# Substitutions at the interface of a nanobody and arsenate reductase

Target, arsenate reductase from Pseudomonadota: MLTIYHNPRCSKSRQTLELIQQNSNKELSIVEYLKQPLTQVEIEQLLSLLSCKPIDMMRVKEAEFKEQNLVSANDDQLIEAMMNTPKLIERPIVSDGNQAIIGRPPENVLALC

Starting binder, a nanobody (VHH): EVQLVESGGGVVQPGGSLRLSCAASGFTFSIYIMYWYRQAAGIERELIASITKLGSTYYVDSVKGRFTISRDNSENTMYLQMNSLRAEDTGLYYCAAYSAGSYSDGPQYWGQGTLVTVSS

Predicted structure:
């Protein structure tokens, strides 16, 4: 089973979803994280699956990143920011339950299909 | 600082084999997704194979069954075993690396390429 953390308004997220649908026989779960913000546990699970620090899964060029002074934030503060401001999460993220990949470019995720 | 160095390219007859290596340094290799790209003359660089940190692989149809990507995290090296080579496999072969934390679309690090020529 694959899970895509999806933003329908993002072209890379749409392209990634299309690639999964064209190249995978696995069951697909679509999570619209902007409509239903991720919990701390869910973000921590994604960090483990991505093998990254919180800042590495964030959109650091967003105005909200600078407005919240997140350049100097510790990891716990970054996780809280992603909970409170979901648009800070880089997208799309695709997981097979054992690992996760950011679909930028979208073809990155093909090894999970 | 960060380096990806391809080796193993050369001239080979159709039907022959080559093994490419990509030696990596300057980053934590084990958490990166590694890629082989190919660029033939006059064509855009194309992804041909990838391998995740856990060893899951992807191949384009034109190389499936003939090419095998692998990695050795203890040696910080990725490989491409190329069998049953064809003239259309001629090109520059690039190794590339990606992990979360890139703020640009595409692999963060690229090698300089190794030339593979398949000709009689």
């Amino acid at each position: 089973m694959l899970t895509i953390y999806h933003n329908p308004r993002c072209s890379k997220s749409r392209q990634t979803l299309e690639l999964i649908q064209q190249n995978s026989n696995k069951e697909l779960s679509i999570v619209e994280y902007l409509k239903q913000p991720l919990t701390q546990v869910e973000i921590e699970q994604l960090l483990s699956l991505l093998s990254c620090k919180p800042i590495d899964m964030m959109r650091v060029k967003e105005a909200e990143f600078k407005e919240q002074n997140l350049v100097s934030a510790n990891d716990d503060q970054l996780i809280e920011a992603m909970m409170n401001t979901p648009k800070l999460i880089e997208r799309p993220i695709v997981s097979d339950g054992n690992q996760a990949i950011i679909g930028r470019p979208p073809e990155n995720v093909l090894a999970l299909c | 600082e960060v380096q990806l160095v391809e080796s193993g390219g050369g001239v080979v007859q159709p039907g022959g084999s080559l093994r490419l290596s990509c030696a990596a340094s300057g980053f934590t290799f084990s958490i990166y997704i590694m890629y082989w790209y190919r660029q033939a003359a006059g064509i855009e660089r194309e992804l041909i194979a990838s391998i995740t940190k856990l060893g899951s692989t992807y191949y384009v149809d034109s190389v499936k069954g003939r090419f095998t990507i692998s990695r050795d995290n203890s040696e910080n090296t990725m490989y491409l075993q190329m069998n049953s080579l064809r003239a259309e496999d001629t090109g520059l072969y690039y190794c590339a690396a990606y992990s979360a934390g890139s703020y640009s679309d595409g692999p963060q690090y690229w090698g300089q390429g190794t030339l593979v020529t398949v000709s009689s």

The site spanned the target's strand from Ala100 to Ile102, the adjoining Asn98 and Gln99, a loop and helix from Arg104 to Leu112, and a patch from Leu49 to Asp56. Of the binder's loops, CDR1 faced the strand and target Asn108, CDR2 lay against target Gln99, Leu110 and Ala111, and CDR3 reached from target Asn108 to Asp56.

Every structure and binding outcome here was predicted from a model of the interface, and none was measured. Residues are numbered sequentially along each chain, without an antibody numbering scheme. All substitutions were in the binder, and each trial began from the current lead, initially the starting design.

## Aromatic side chains across the site

Trial 1 changed Tyr35 to Phe and Gly106 to Asp. Tyr35 had hydrogen bonded to target Asn108, while Gly106 had only grazed target Arg104 and Pro105. The modelled interaction became far weaker, and the variant could not be placed reliably. Phe lacks the bonding hydroxyl, and Asp adds bulk and charge where there was no side chain, but the two effects were not separated.

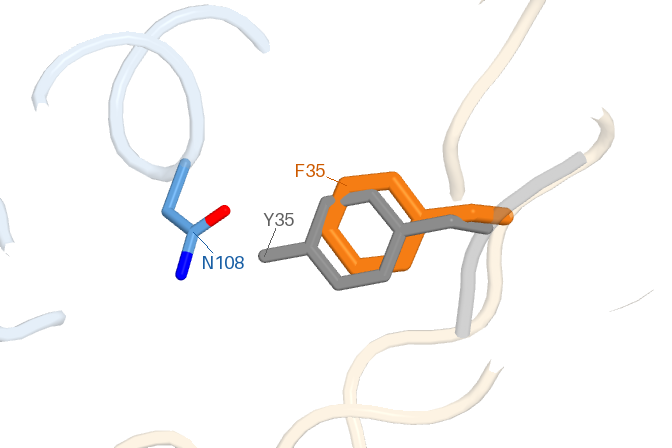
Tyr35 to Phe beside target Asn108, with the old side chain in gray, the new one in orange and the target in blue. Dashes in these pictures mark polar contacts in a single prediction; the description keeps to bonds found in a majority of the models.

Trial 2 combined Tyr58 to Leu with Tyr98 to Ala. The first ring had rested on target Leu110 and Ala111, the second on target Asn108. A large weakening of the modelled interaction followed, with no dependable pose. Both replacements were smaller, so lost packing against the helix was a plausible cause.

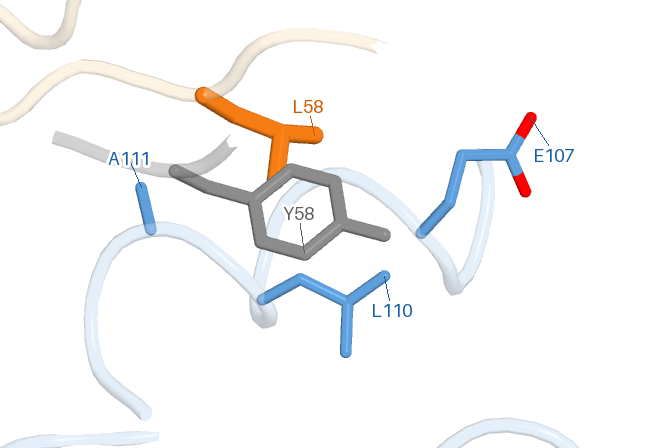
Tyr58 to Leu, with target Glu107, Leu110 and Ala111.

In trial 3, the substitutions were Tyr98 to Asn and Tyr103 to Arg. Tyr98 had packed against target Asn108, and Tyr103 had touched target Val60 and hydrogen bonded to the backbone of target Ile55. The modelled interaction got weaker. Arg103 kept those contacts and added a salt bridge to target Asp56, but Asn98 only brushed target Arg104 and Asn108, and packing shifted elsewhere. The loss of the ring at position 98 may have outweighed the new charge pair.

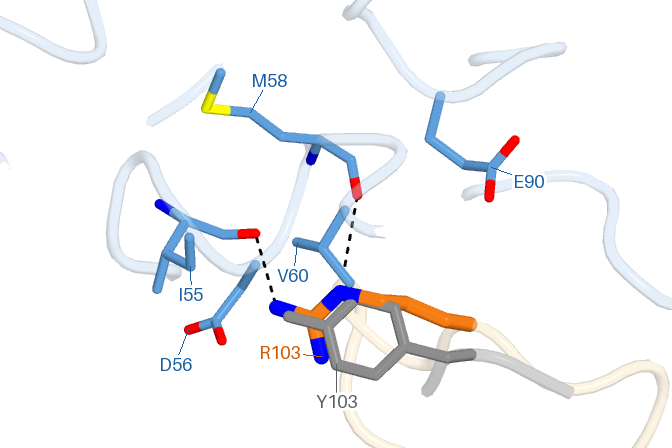
Tyr103 to Arg among target residues including Ile55, Asp56 and Val60.

## CDR2 and the surface around target Gln99

Trial 4 changed Tyr35 to Arg and Leu54 to Val. Tyr35 had bonded to target Asn108, and Leu54 had lain against target Asn98 and Gln99. The result was a much weaker modelled interaction and an uncertain binding position. A long, charged Arg may have fitted poorly, or the shorter Val may have fallen short of the target loop.

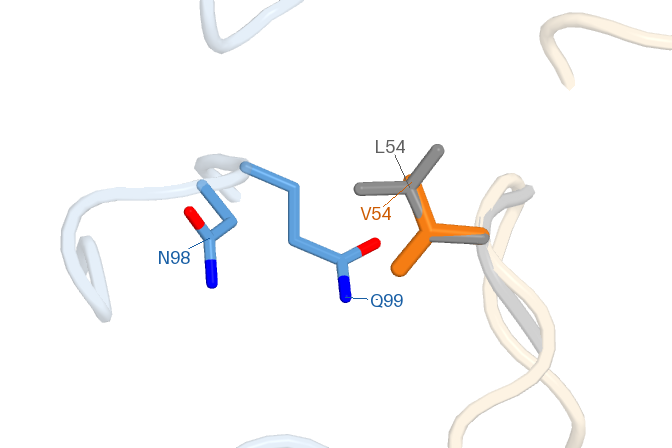
Leu54 to Val near target Asn98 and Gln99, with the variant laid onto the earlier design's pose.

Trial 5 paired Ser56 to Asn with Tyr58 to Gly. Ser56 had hydrogen bonded to target Gln99, while Tyr58 had covered target Leu110 and Ala111. The modelled interaction weakened sharply, and no trustworthy pose emerged. Gly would leave that nonpolar patch uncovered and loosen the backbone, a likely cost, although it was not tested alone.

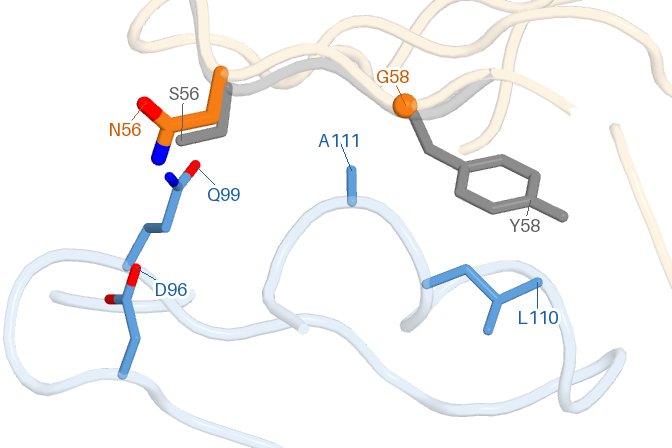
Ser56 to Asn and Tyr58 to Gly, overlaid on the earlier pose near target Gln99, Leu110 and Ala111.

Trial 6 changed Thr52 to Ser and Ser56 to Arg. Both original residues had hydrogen bonded to target Gln99, and Thr52 had also packed against it. The modelled interaction was far weaker, with no reliable placement of the binder. Removing the Thr methyl group or introducing a bulky Arg could each have disturbed this compact polar arrangement.

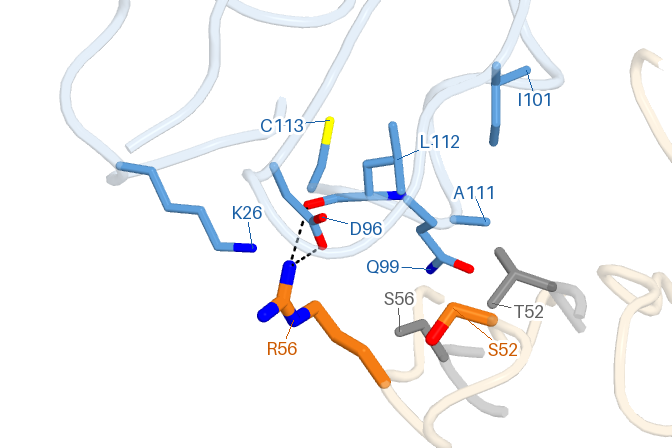
Thr52 to Ser and Ser56 to Arg among target residues including Gln99, Ile101 and Ala111.

Trial 7 brought together Ser56 to Asn, Tyr58 to Trp and Gly101 to Ser. Ser56 had bonded to target Gln99, Tyr58 had rested on target Leu110 and Ala111, and Gly101 had shared a backbone hydrogen bond with target Asp56. The modelled interaction got stronger, and this variant became the current lead.

Asn56 kept the bond to target Gln99 and also reached target Ala111, while Trp58 covered the same residues as Tyr had. Ser101 scarcely met target Asp56, but binder Ser102 gained contacts with the target's Ile55 backbone and Val60. Binder Asp105 lost a salt bridge to target Lys12 and gained packing against target Arg104. Fuller coverage of the helix may have helped, though no single substitution could be credited.

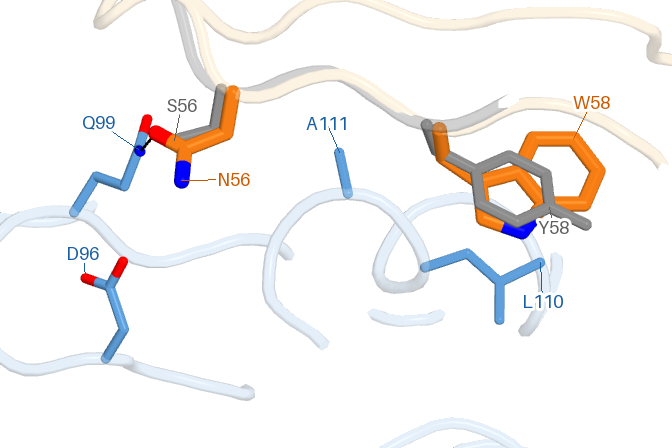
Ser56 to Asn and Tyr58 to Trp, with target Asp96, Gln99, Leu110 and Ala111.

## CDR2 and the CDR3 edge near target Arg104

Trial 8 changed Trp58 to Leu and Gly106 to Trp. In the current lead, Trp58 lay on target Leu110 and Ala111, and Gly106 made a backbone hydrogen bond with target Arg104. The modelled interaction became much weaker, and the pose was unresolved. As in trial 2, Leu may have offered the helix too little surface, while Trp at position 106 could have crowded a close backbone approach.

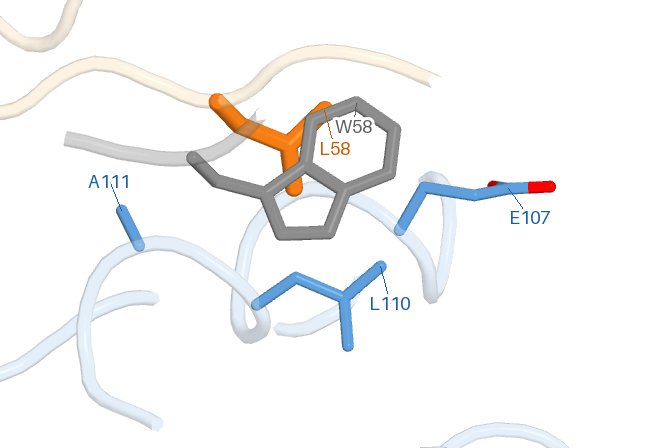
Trp58 to Leu beside target Glu107, Leu110 and Ala111.

Trial 9 combined Asn56 to Ser with Asp105 to Gly. Asn56 had contacted target Gln99 and Ala111. Asp105 had formed a salt bridge with target Arg104, while also sitting near the like charge of target Glu90. This pair weakened the modelled interaction. Neither new residue held a steady contact, and binder Trp58 lost touch with target Ala111, although binder Leu47 and Ser50 gained packing on the helix. Any relief from charge repulsion apparently failed to repay the lost polar contacts.

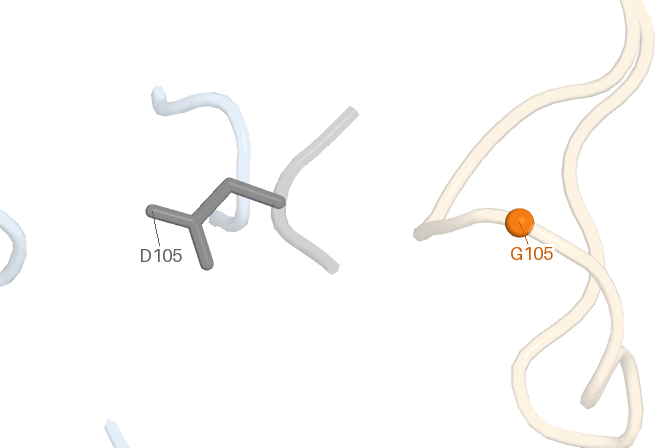
Asp105 to Gly, with the old binder laid onto the new pose and no target residue close enough to draw.

Trial 10 changed Lys53 to Arg and Asn56 to Arg. Lys53 had hydrogen bonded to the target's Leu49 backbone and Ser51, and Asn56 had engaged target Gln99 and Ala111. The modelled interaction came out far weaker, without a credible pose. Together with trial 6, this suggested that Arg suited position 56 poorly, although a second substitution accompanied it both times.

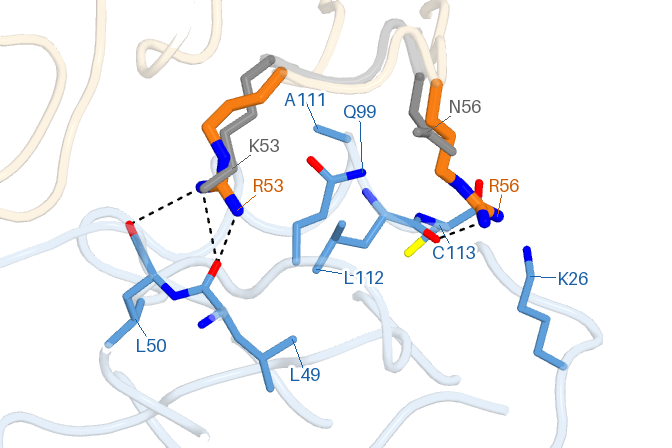
Lys53 to Arg and Asn56 to Arg among target residues including Leu49, Leu50, Gln99 and Ala111.

## CDR1 and the target strand

Trial 11 paired Ile33 to Tyr with Tyr35 to Phe. Ile33 had packed against target Ile101, and Tyr35 had hydrogen bonded to target Asn108. The modelled interaction strengthened, and both substitutions passed into the current lead. Tyr33 still met target Ile101 and added hydrogen bonds to the target's Gln99 and Ala100 backbone, whereas Phe35 hardly reached target Asn108. Binder Thr52 and Tyr98 gained packing, and Asn56 lost its contact with target Ala111.

Closer engagement of the strand probably contributed. The Tyr35 hydroxyl was dispensable in this setting, which cast suspicion on Gly106 to Asp in trial 1.

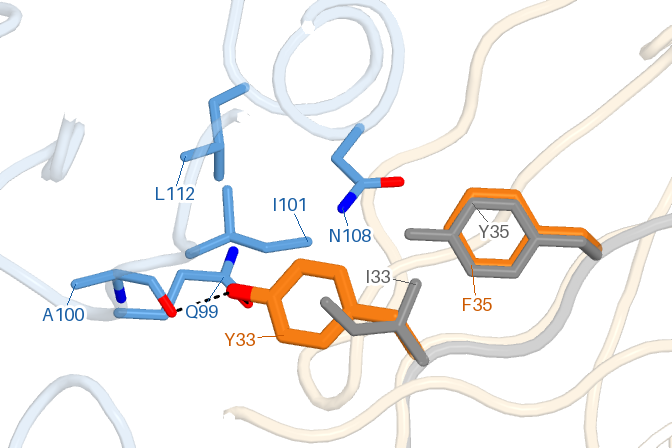
Ile33 to Tyr and Tyr35 to Phe, with target Gln99, Ala100, Ile101, Asn108 and Leu112.

Trial 12 changed Tyr33 to Leu and Ser102 to Tyr. Tyr33 had made the contacts just described, while Ser102 had bonded to the target's Ile55 backbone and touched target Asp56 and Val60. A stronger modelled interaction resulted, making this variant the current lead. Leu33 packed against both Ile101 and Asn108 of the target. Tyr102 had no lasting contact, and binder Tyr98 and Tyr103 lost packing against target Ile101 and Val60, respectively. Leu may have fitted well between strand and helix, but the contacts did not readily explain the gain.

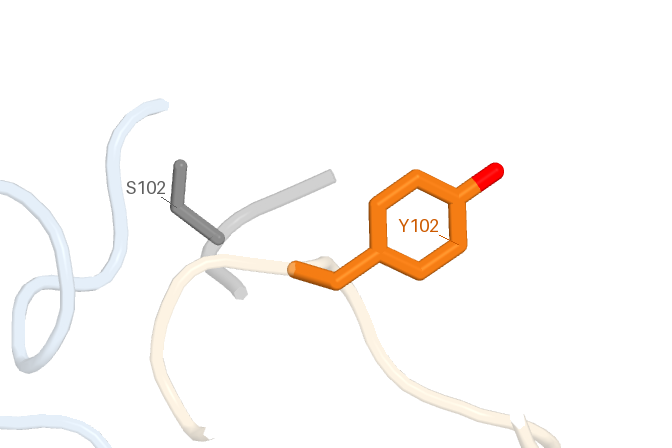
Ser102 to Tyr, with the old binder laid onto the new pose and no target residue near enough to show.

## Contacts along the target helix and adjoining loop

Trial 13 changed Asn56 to Ser and Trp58 to Tyr, restoring the starting residues. Asn56 had bonded to target Gln99, and Trp58 had covered target Leu110 and Ala111. The modelled interaction grew far weaker. Ser56 and Tyr58 nevertheless kept the same partners, while binder Ala100 lost target Cys52 and binder Tyr98 gained target Pro105. These small shifts did not account for so large an effect. The result agreed with trial 7 in favoring Asn and Trp as a pair, perhaps because the larger side chains filled the interface better.

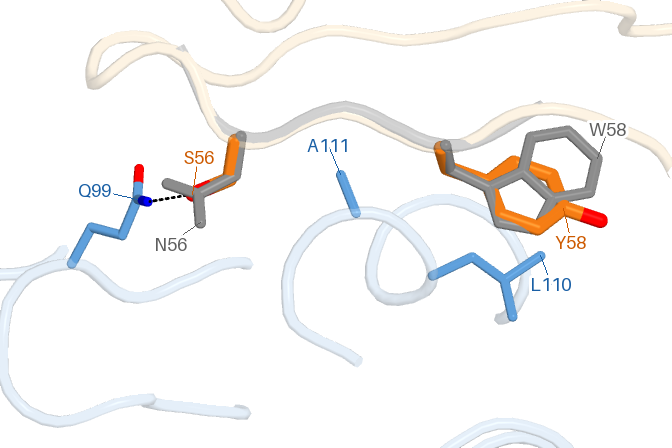
Asn56 to Ser and Trp58 to Tyr beside target Gln99, Leu110 and Ala111.

Trial 14 combined Leu33 to Val with Tyr98 to Asp. Both old residues had touched target Asn108, and Leu33 had also met target Ile101. The modelled interaction weakened greatly, leaving the binder's position in doubt. Val has a shorter reach than Leu, and Asp replaced a broad ring with a charge that is costly to bury, so either could have contributed.

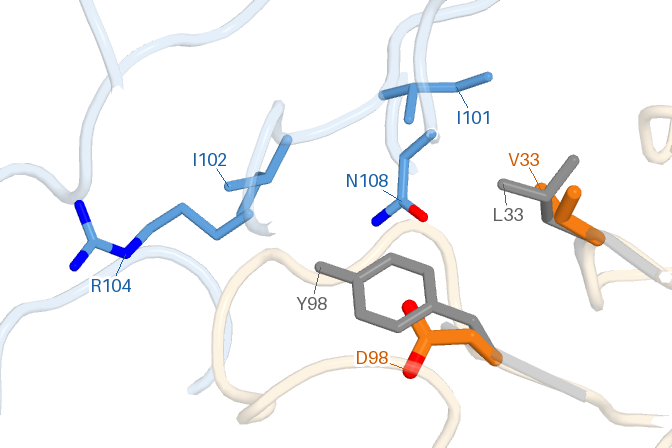
Leu33 to Val and Tyr98 to Asp, overlaid on the earlier pose with target Ile101, Ile102, Arg104 and Asn108.

Trial 15 changed Thr52 to Ser and Leu54 to Tyr. Thr52 had bonded to target Gln99 and packed against it and target Ala111, while Leu54 had rested on target Asn98 and Gln99. The modelled interaction was much weaker, and no convincing pose was found. The Thr methyl group may have mattered, as in trial 6, or Tyr may have been too large beside the loop.

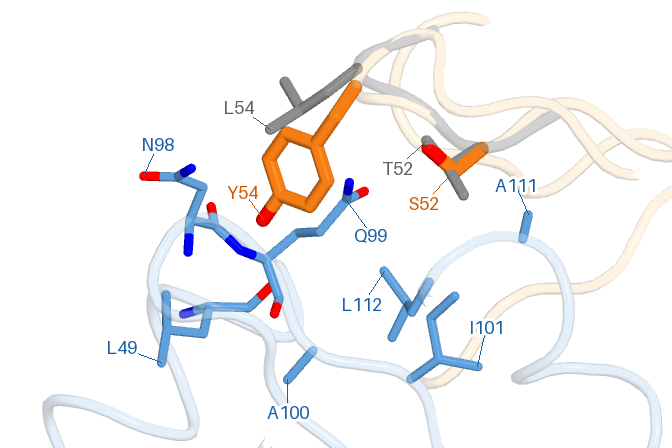
Thr52 to Ser and Leu54 to Tyr, overlaid on the earlier pose near target Asn98, Gln99 and Ala111.

Trial 16 paired Thr57 to Asp with Tyr98 to Asp. Thr57 had only skimmed target Ala111, whereas Tyr98 had lain against target Asn108. These substitutions left the modelled interaction far weaker and the pose uncertain. Every variant lacking Tyr98 had lost ground, which suggested a role for its ring, although it was never replaced alone.

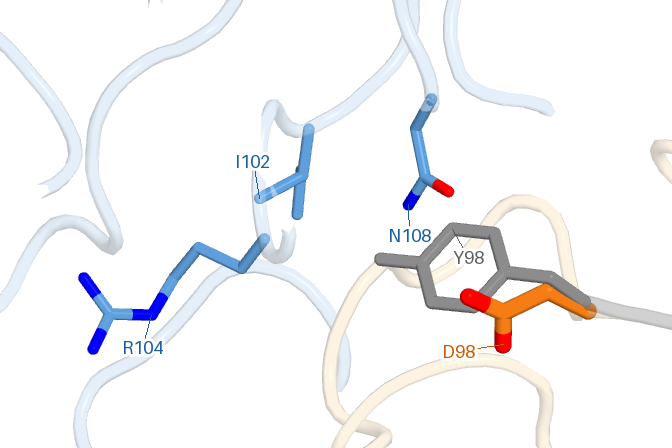
Tyr98 to Asp, overlaid on the earlier pose with target Ile102, Arg104 and Asn108.

## The interface as a whole

The best design came from trial 12, and its modelled interaction was far stronger than that of the starting design, with a confidently predicted interface. It carried Ile33 to Leu, Tyr35 to Phe, Ser56 to Asn, Tyr58 to Trp, Gly101 to Ser and Ser102 to Tyr.

Final binder: EVQLVESGGGVVQPGGSLRLSCAASGFTFSIYLMFWYRQAAGIERELIASITKLGNTWYVDSVKGRFTISRDNSENTMYLQMNSLRAEDTGLYYCAAYSASYYSDGPQYWGQGTLVTVSS

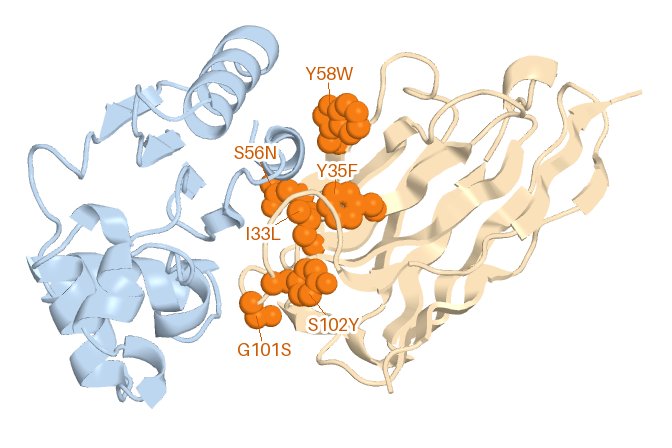
The final complex, with the target in pale blue, the binder in pale orange and the side chains that differ from the start as orange spheres.

The predictions favored a binder that covered target Leu110 and Ala111 with the broad ring of Trp58 and hydrogen bonded to target Gln99 through the compact polar residues Thr52 and Asn56. They also favored designs with Leu33 against target Ile101 and Asn108, Tyr98 against target Asn108, and Leu54 against target Asn98 and Gln99. Binder Ile31, Lys53 and Ala100 met the target patch from Leu49 to Cys52, and framework Leu47 touched target Glu107.

The predictions disfavored variants carrying Leu or Gly at binder position 58, small or acidic residues at 98, Arg at 56, Ser at 52, or Asp or Trp in place of Gly106. Because substitutions always came in combination, these preferences remained inferences. Overall, the predictions favored broad packing on the target helix and short polar side chains around target Gln99 over added charge.